# Shaping a nanobody against a Streptomyces NUMOD4 protein

The target is a NUMOD4 domain-containing protein from Streptomyces: MRIGGGDRMSQPVITEEWRKIPGFKPIYEVSNFGEVRSWGHLAQGRTLNVRLHSVTGLPEVRVARKGQRGCRAEYVHKLVALAFPEEEK

The starting binder is a nanobody of 119 residues: QVQLQESGGGLVQAGGSLRLSCAASGFTGRINPMGWYRQAPGKEREFVAAISSLGLIYYADSVKGRFTISRDNAKNTVYLQMNSLKPEDTAVYYCAAEEPGSDAGFDYWGQGTQVTVSS

The predicted pose of the binder on its target:
């Protein structure tokens, strides 16, 4: 447990968990620690490079949605929110 | 209707510290992310720091190691601890929150709090 850990009394030890990203090609996974990886032919689970959005300063990765040709920049925090909706519970 | 209220700004000598707070009210769902931006006179508003609902933290390079963002989910409040302040940190600091489903970035903004760092 490296980030997102806390001193909340009800929280168990947080370990990194990887999930597929709803709406995106199944080769992509995102972790609860904010890392994105690809299982495409050559990637073999490689973590994708993060670039900062020039205006907002927030980190982005280039990934493709299902049915999309080519990759587009997507905010990491949005990908995490899609895969880990537990904050709504 | 979401409201964001900043506090904690002021005048401080270079090398000093300030702690900003931003309280959110009117919250109707998950705010993700909340963050801080700043604007100096005659300049574009620039990103400072953000924290997600899951606690993931992002900083602008210019403030890494000097500023610390944190969040108290029970109070819907985000804090910015600013250490080792420099005159170039002088700006109005705005708290911001993203509209759910938006791709355009932050849609809710506070009124701003002035931070002035004298040399």
């Amino acid at each position: 447990m490296r980030i997102g850990g806390g001193d909340r009394m009800s929280q168990p030890v947080i370990t990194e968990e990887w999930r597929k990203i709803p709406g995106f090609k199944p080769i992509y996974e995102v972790s609860n620690f904010g890392e994105v990886r690809s299982w495409g032919h050559l990637a073999q689970g490689r973590t994708l490079n993060v670039r900062l959005h020039s205006v907002t300063g927030l980190p982005e990765v280039r990934v493709a949605r299902k049915g999309q040709r080519g990759c587009r920049a997507e905010y990491v925090h949005k990908l995490v929110a899609l895969a880990f909706p537990e904050e709504e519970k | 209707q979401v409201q964001l209220q900043e506090s904690g700004g002021g005048l401080v000598q270079a090398g000093g510290s300030l702690r900003l707070s931003c309280a959110a009210s009117g919250f109707t769902g998950r705010i993700n992310p909340m963050g801080w931006y700043r604007q100096a006179p005659g300049k574009e508003r620039e990103f400072v720091a953000a924290i997600s609902s899951l606690g993931l933290i992002y900083y602008a390079d210019s403030v890494k190691g000097r500023f610390t963002i944190s969040r108290d989910n029970a109070k819907n409040t985000v804090y910015l601890q600013m250490n080792s302040l420099k005159p170039e940190d002088t700006a109005v600091y705005y708290c911001a929150a993203e509209e759910p489903g938006s791709d355009a970035g932050f849609d809710y903004w506070g009124q701003g709090t002035q931070v002035t760092v004298s040399s």

The site on the target combines helical residues (Val76, His77, Lys78, Val80, Ala81), strand residues (Gly34, Gly57, Leu58, Pro59, Tyr75) and loop residues (Met1, Arg2, Gly4, Asn32, Phe33, Val55, Thr56, Phe84). Numbering is sequential along each chain and follows no antibody scheme.

All structures and binding changes here are computed predictions, and none has been measured. Each variant makes substitutions in the running best, which at first is the starting nanobody, a design the model cannot place reliably on the target.

## What does aspartate in place of Ala50 do?

The variant is predicted to bind worse. Neither version of this CDR2 position yields a dependable complex, so there are no trustworthy contacts to explain the decline. Ala50 stays.

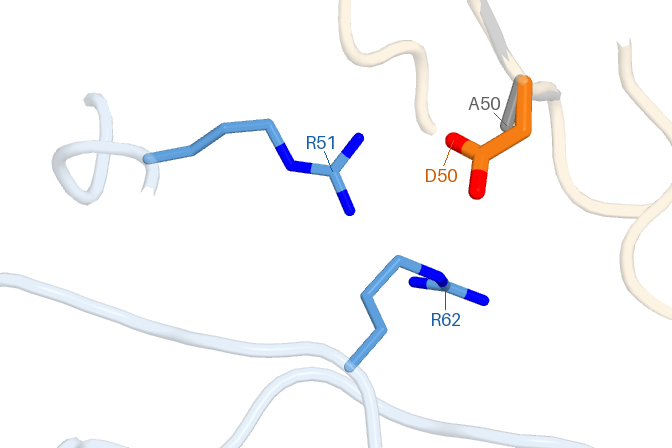
Aspartate in place of Ala50 near target Arg51 and Arg62, with the old binder laid onto the new pose, the old side chain gray, the new one orange and target residues blue. Only one of the repeated predictions is pictured each time, with dashes for its possible hydrogen bonds; some don't hold up in repeat predictions, and the text doesn't count them.

## How does arginine in place of Asn32 fare?

The predicted effect is negative. CDR1 gains a long, positively charged side chain, but the binder's placement remains uncertain and the cause cannot be traced. The substitution is dropped.

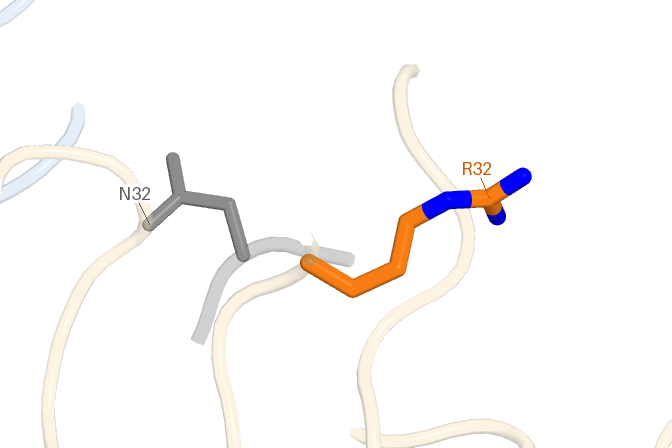
Arginine in place of binder Asn32, with the old binder laid onto the new pose and no target residue close enough to draw.

## What about valine in place of Leu56?

This is expected to be a weaker binder. Valine keeps the CDR2 position hydrophobic while shortening its reach, though without a settled pose no particular contact can be blamed. The starting design remains the running best.

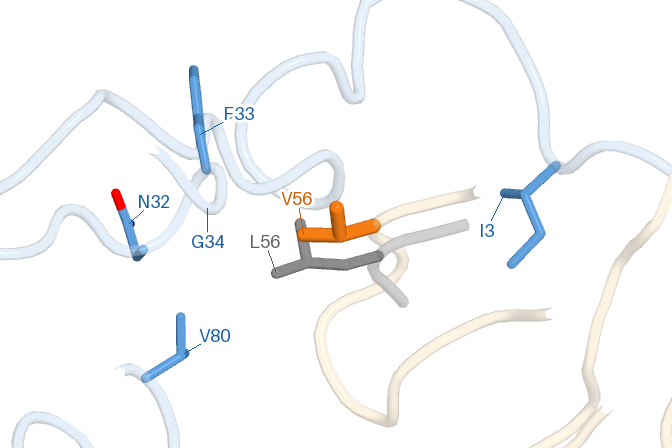
Valine in place of Leu56, with target Ile3, Asn32, Phe33, Gly34 and Val80.

## What follows from asparagine in place of Arg30 and phenylalanine in place of Gly55?

Predicted binding is about the same. Removing a charge from CDR1 and adding a ring to CDR2 still leaves the model unsure where the binder sits. Neither change is kept.

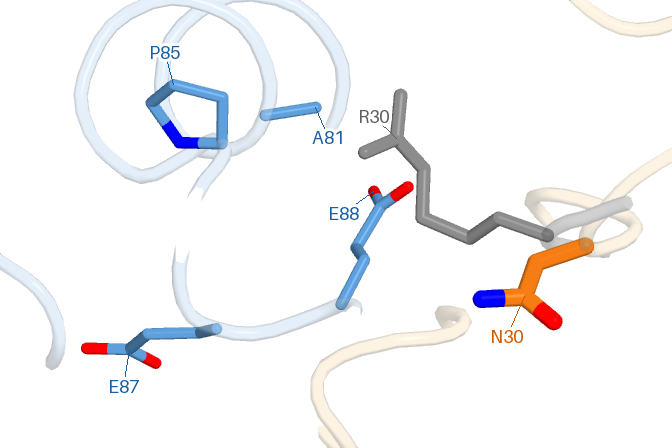
Asparagine in place of Arg30, with target Ala81, Pro85, Glu87 and Glu88.

## What does leucine in place of Pro33 do?

The modelled interface improves greatly, and this variant becomes the running best. The binder now takes a well-defined position, with Leu33 in CDR1 resting against target Leu58 and His77.

Leucine reaches farther than proline and frees the backbone from proline's ring. Either could help, and a plausible reading is that its hydrophobic tip fits the surface formed by the target's leucine and histidine.

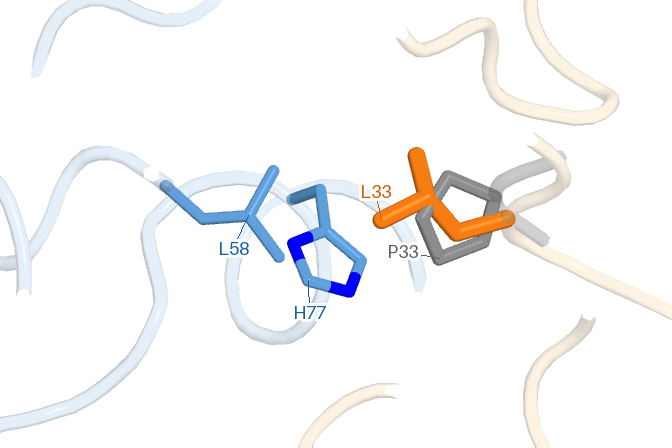
Leucine in place of Pro33, with target Leu58 and His77.

## How does leucine in place of Phe106 fare?

The substitution is predicted to be harmless but brings no gain. Phe106 in CDR3 lies against target Leu58, whereas the smaller leucine makes no lasting contact. That packing therefore seems dispensable, although Phe106 stays.

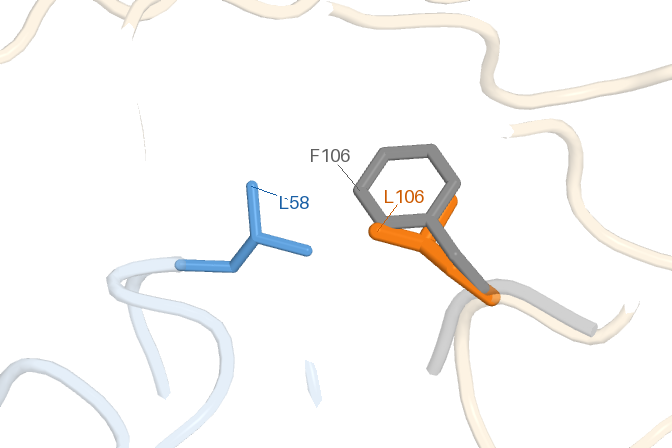
Leucine in place of Phe106, with target Leu58.

## What comes of alanine in place of Gly105?

The variant is predicted to bind better, and Ala105 is carried forward. Glycine at this CDR3 position only grazes target Tyr75, while alanine's methyl group settles against both Tyr75 and Thr56. The backbone of binder Ala104 also gains a hydrogen bond to target Lys78, as binder Arg30 loses contact with target Glu88. Alanine may both fill a small gap and steady the loop, since it allows fewer backbone shapes than glycine.

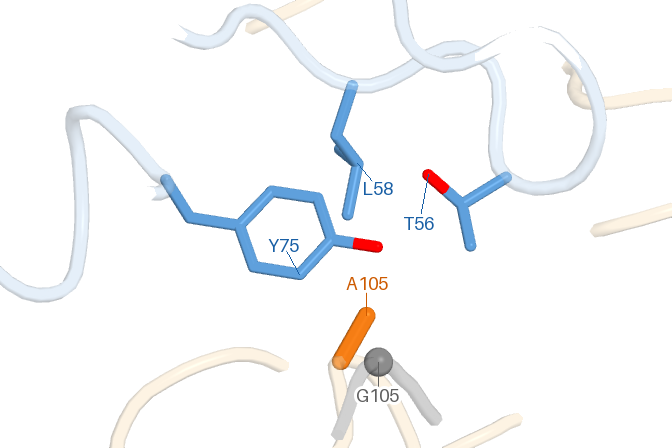
Alanine in place of Gly105, with target Thr56, Leu58 and Tyr75.

## What about isoleucine in place of Leu33 and glutamine in place of Leu54?

The prediction hardly moves, so both leucines stay. Ile33 keeps the contacts with target Leu58 and His77. In CDR2, Gln54 trades leucine's contact with target Phe84 for Val80, Ala81 and Glu86, hydrogen bonding to the glutamate.

Elsewhere, target His77 gains binder Leu56 and loses binder Tyr58, and binder Ala105 leaves target Thr56. The gains and losses may simply cancel.

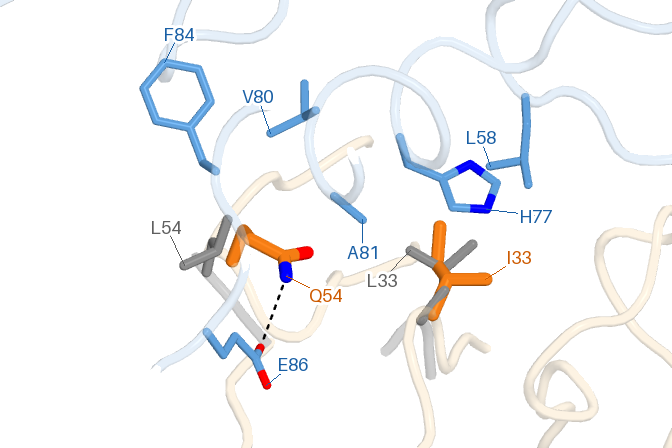
Glutamine in place of Leu54 and isoleucine in place of Leu33, with target Leu58, His77, Val80, Ala81, Phe84 and Glu86.

## What do tryptophan in place of Gly55 and tyrosine in place of Glu98 do?

The modelled interface deteriorates sharply, and the pair is discarded. Glu98 in CDR3 hydrogen bonds to target His77 and forms a salt bridge with Lys78; uncharged tyrosine merely leans against them. Gly55 skims target Met1, while tryptophan skims Arg8, Gln11 and Ile14.

The binder shifts, bringing its Leu54 to target Glu87 and separating its Arg30 and Tyr58 from target Glu86 and His77, respectively. The lost charge pairing is a likely cause, but the bulky tryptophan could contribute.

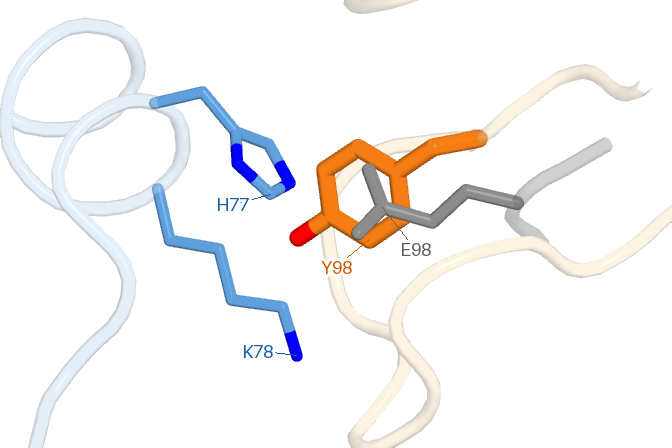
Tyrosine in place of Glu98, with target His77 and Lys78.

## How does tyrosine in place of Leu56 fare?

This variant is expected to be a much weaker binder, so Leu56 stays. Leucine nestles against target Phe33, Gly34 and Val80. Tyrosine keeps Phe33 and Val80, gives up Gly34, and reaches target Asn32, hydrogen bonding to its backbone. The larger, more polar ring probably fits this hydrophobic patch too poorly for the new bond to compensate.

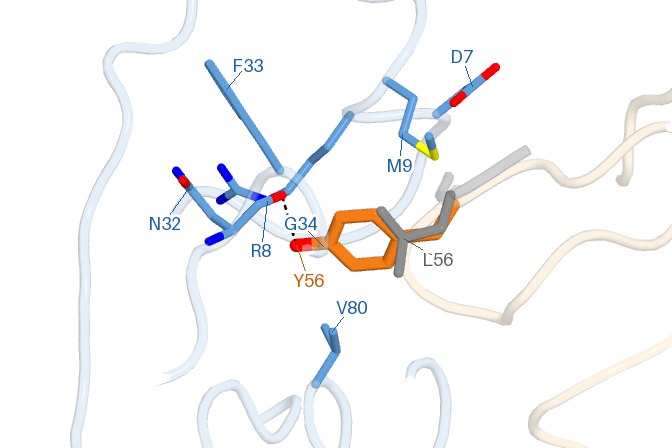
Tyrosine in place of Leu56, with target residues including Asn32, Phe33, Gly34 and Val80.

## What follows from leucine in place of both Ser53 and Pro100?

The predicted effect is positive, and both substitutions join the running best. Their own contacts explain little. In CDR2, Ser53 brushes target Glu86 and Leu53 has no steady partner; in CDR3, Pro100 has none and Leu100 only brushes target Ala81.

Binder Leu56 does gain contact with target His77, suggesting a subtle adjustment of the loops. Neither substitution can be credited alone.

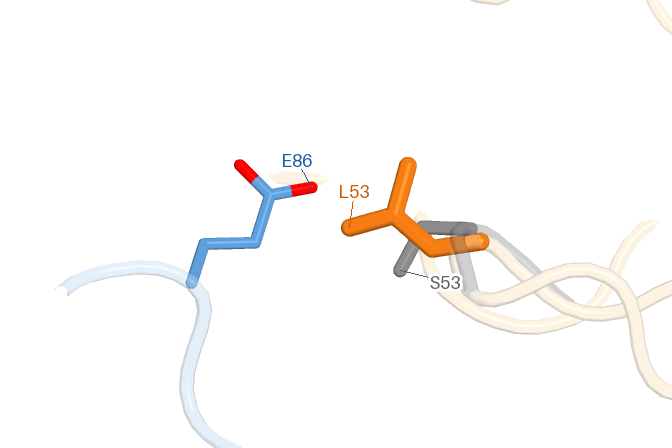
Leucine in place of Ser53, with target Glu86.

## What does serine in place of Arg30 do?

Its predicted effect is neutral. Arg30 in CDR1 has no persistent target contact in the running best, and serine comes only just within reach of target Glu88. The position appears peripheral, and arginine is retained.

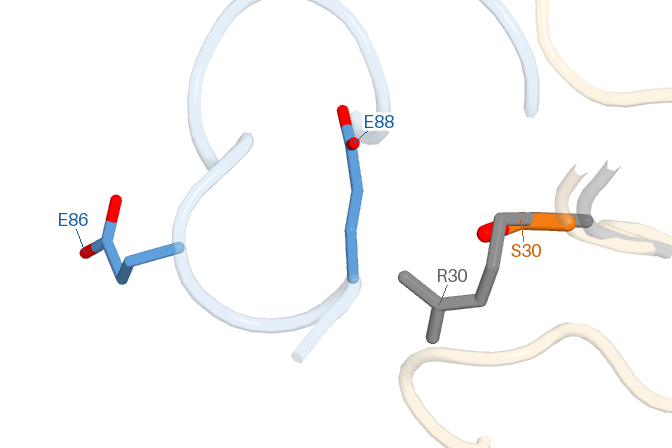
Serine in place of Arg30, with target Glu86 and Glu88.

## What comes of aspartate in place of Glu98?

The variant is predicted to bind far worse and is set aside. Aspartate preserves the hydrogen bond to target His77 and the salt bridge with Lys78, and binder Ser102 even gains a hydrogen bond to that lysine.

What disappears is packing. Target His77 loses its close fit with binder residue 98, Leu56 and Tyr58, and Leu56 also leaves target Gly34. Aspartate is one methylene shorter than glutamate, so maintaining the polar bonds may pull the surrounding interface out of alignment.

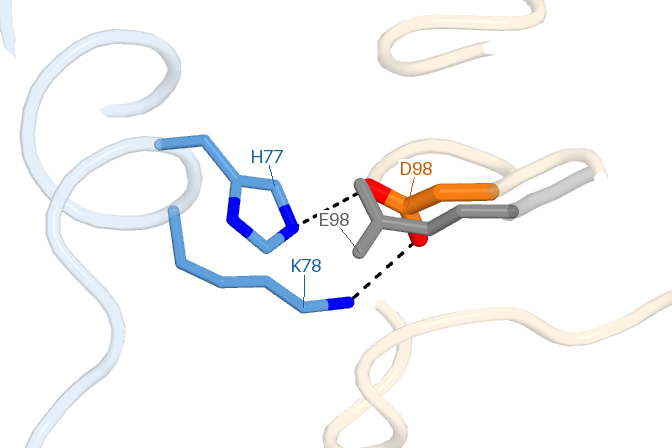
Aspartate in place of Glu98, with target His77 and Lys78.

## What about arginine in place of Leu53 with aspartate in place of Glu98?

Together they are predicted to be harmful, and neither is kept. Asp98 again holds the polar bonds while the same packing around target His77 and Gly34 is lost. Unlike leucine, Arg53 reaches the target, hydrogen bonding to the Phe84 backbone, and binder Leu100 settles onto target Ala81. These additions may explain why the decline is smaller than with aspartate alone.

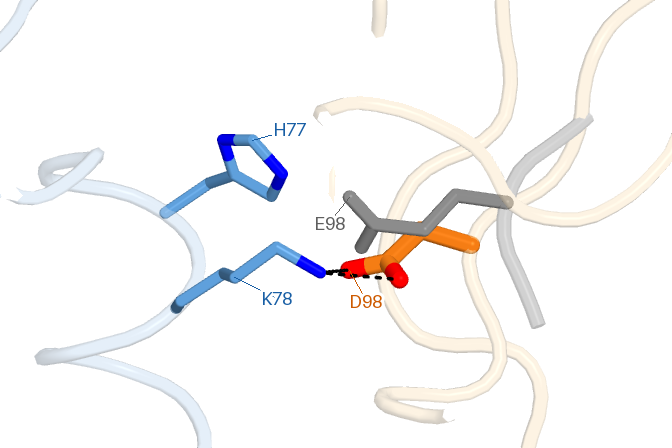
Aspartate in place of Glu98 in the double variant, with target His77 and Lys78.

## What do phenylalanine in place of Leu56 and valine in place of Tyr58 do?

The predicted effect is strongly negative, leaving the running best unchanged. Phe56 retains target Phe33, Gly34 and His77 but exchanges Val80 for Pro59 and Val76. Its CDR2 neighbor Tyr58 spans target Met1, Pro59 and His77, of which valine reaches only Pro59. Binder Glu98 also stops packing against His77.

Moving the aromatic ring from position 58 to 56 seems to spoil the fit, though the two effects cannot be separated.

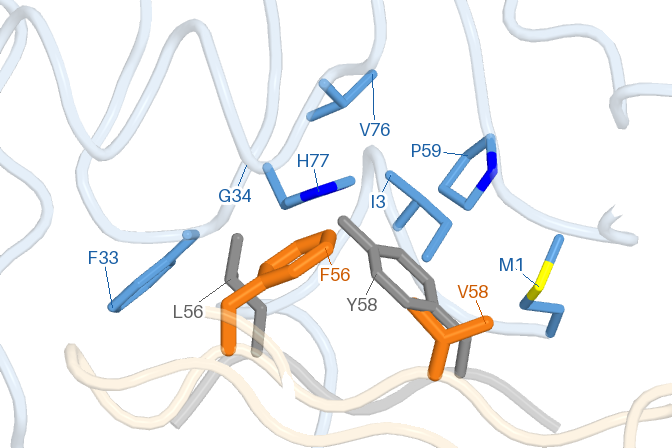
Phenylalanine in place of Leu56 and valine in place of Tyr58, with target residues including Met1, Phe33, Gly34, Pro59, Val76 and His77.

## How do proline in place of Leu33 and serine in place of Leu53 fare?

Restoring these starting residues gives much worse predicted binding, so both leucines remain. Pro33 touches target His77 but misses Leu58, while Ser53 gains a hydrogen bond to target Glu88.

The binder moves: its Asn32 meets target Glu88 and its Phe47 meets target Thr56, but its Leu56 and Tyr58 let go of target His77, and Leu56 also loses target Gly34. Proline is the likelier culprit, given the large effect of changing position 33 alone earlier.

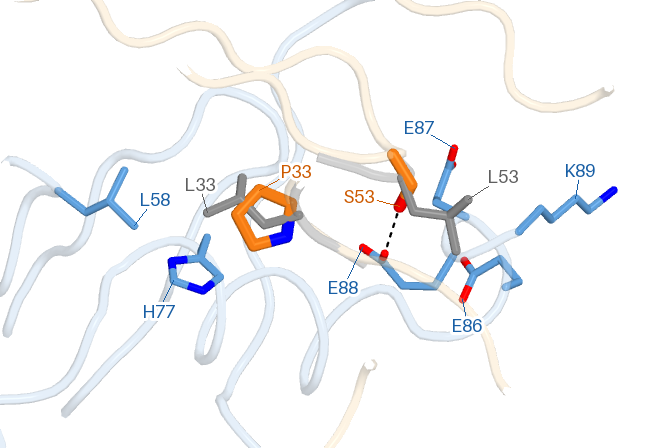
Proline in place of Leu33 and serine in place of Leu53, with target residues including Leu58, His77 and Glu88.

## What follows from arginine in place of Leu53 and proline in place of Asp103?

Binding is expected to stay about level, and the pair is not adopted. Arg53 again bonds to the backbone of target Phe84, where leucine has no partner. In CDR3, Pro103 only grazes target Lys78, as aspartate does, and binder Glu98 loses its packing against target His77. An added hydrogen bond evidently need not bring a net gain.

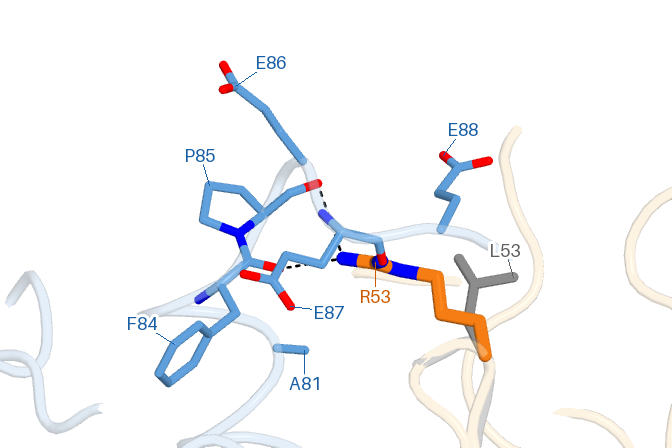
Arginine in place of Leu53, with target Ala81 and Phe84 through Glu88.

## What does tyrosine in place of Phe106 do?

The modelled interface is about as good as before, and Phe106 is kept. Either ring lies against target Leu58, so the extra hydroxyl seems to matter little. Together with the leucine variant, this points to a tolerant position.

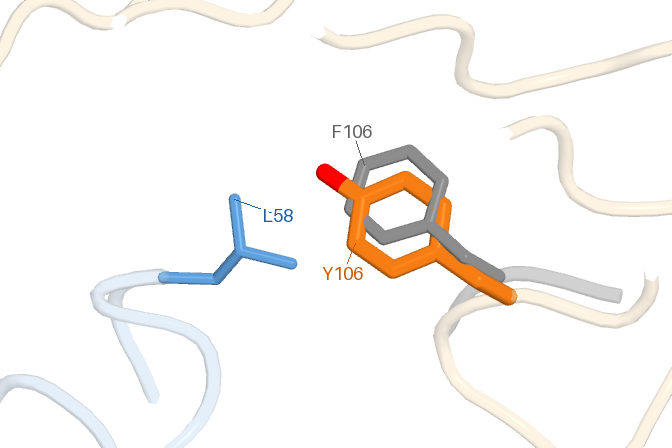
Tyrosine in place of Phe106, with target Leu58.

## What comes of tyrosine in place of Gly55 and isoleucine in place of Glu98?

The variant is predicted to bind far worse, and neither substitution is kept. In the running best, Gly55 lightly brushes target Gly4, while Glu98 rests against target His77, hydrogen bonds to it and forms a salt bridge with Lys78. With the new pair, the model can no longer place the binder reliably.

Isoleucine's side chain can make neither polar bond, which is a plausible cause. Once again, though, a large ring arrives at position 55 at the same time and may share the blame.

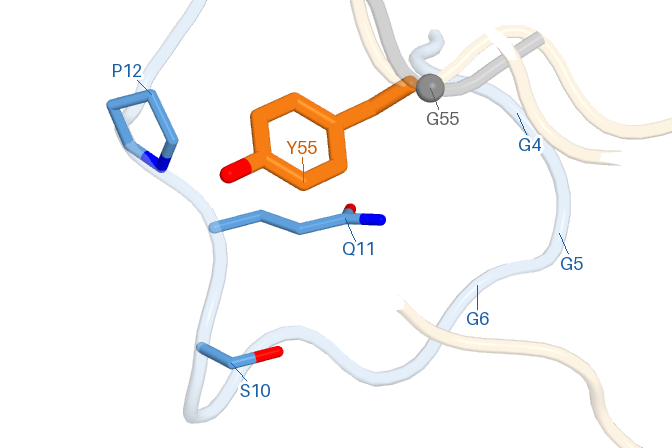
Tyrosine in place of Gly55, with target Gly4, Gly5, Gly6, Ser10, Gln11 and Pro12.

## The resulting design

The overall best carries leucine in place of Pro33, Ser53 and Pro100, and alanine in place of Gly105. It has a confidently modelled interface and is predicted to bind far better than the start.

Its sequence is: QVQLQESGGGLVQAGGSLRLSCAASGFTGRINLMGWYRQAPGKEREFVAAISLLGLIYYADSVKGRFTISRDNAKNTVYLQMNSLKPEDTAVYYCAAEELGSDAAFDYWGQGTQVTVSS

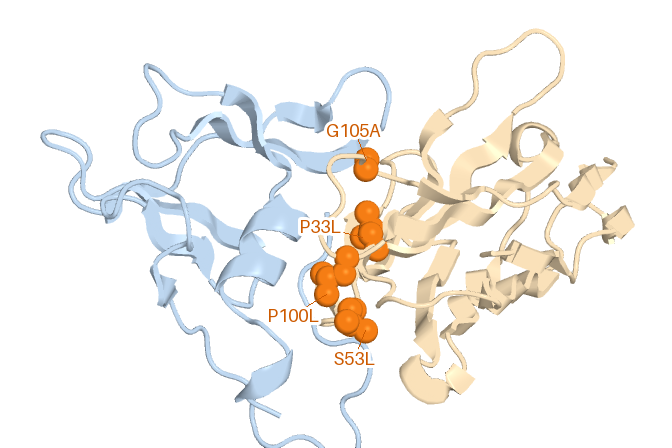
The whole final complex, with the target pale blue, the binder pale orange and the side chains that differ from the start as orange spheres.

## What this target wants from a binder

The predictions favor a binder that packs closely around target His77 and offers polar partners to Lys78. Binder Leu33, Leu56, Tyr58 and Glu98 surround the histidine, while Glu98 and the backbones of Ser102 and Ala104 engage the lysine. Binder Tyr37 and Phe47, in the framework, cover target Thr56 through Leu58, and binder Ile57 meets target Arg2, though no variant tests these positions.

On the binder, the favored choices are a branched hydrophobic side chain at 33, leucine at 56, alanine over glycine at 105, and glutamate at 98, where length seems to matter even when the charge is preserved. Tyrosine at 58 looks worth keeping, and leucines at 53 and 100 are predicted to help as a pair. Positions 30 and 106 tolerate the alternatives tried.

The predictions disfavor proline at 33, aspartate at 98 and tyrosine at 56. Phenylalanine at 56, large rings at 55 and uncharged residues at 98 also look risky, although they appear only alongside other substitutions. Above all, the modelled results argue against trading the packing around target His77 for extra hydrogen bonds elsewhere.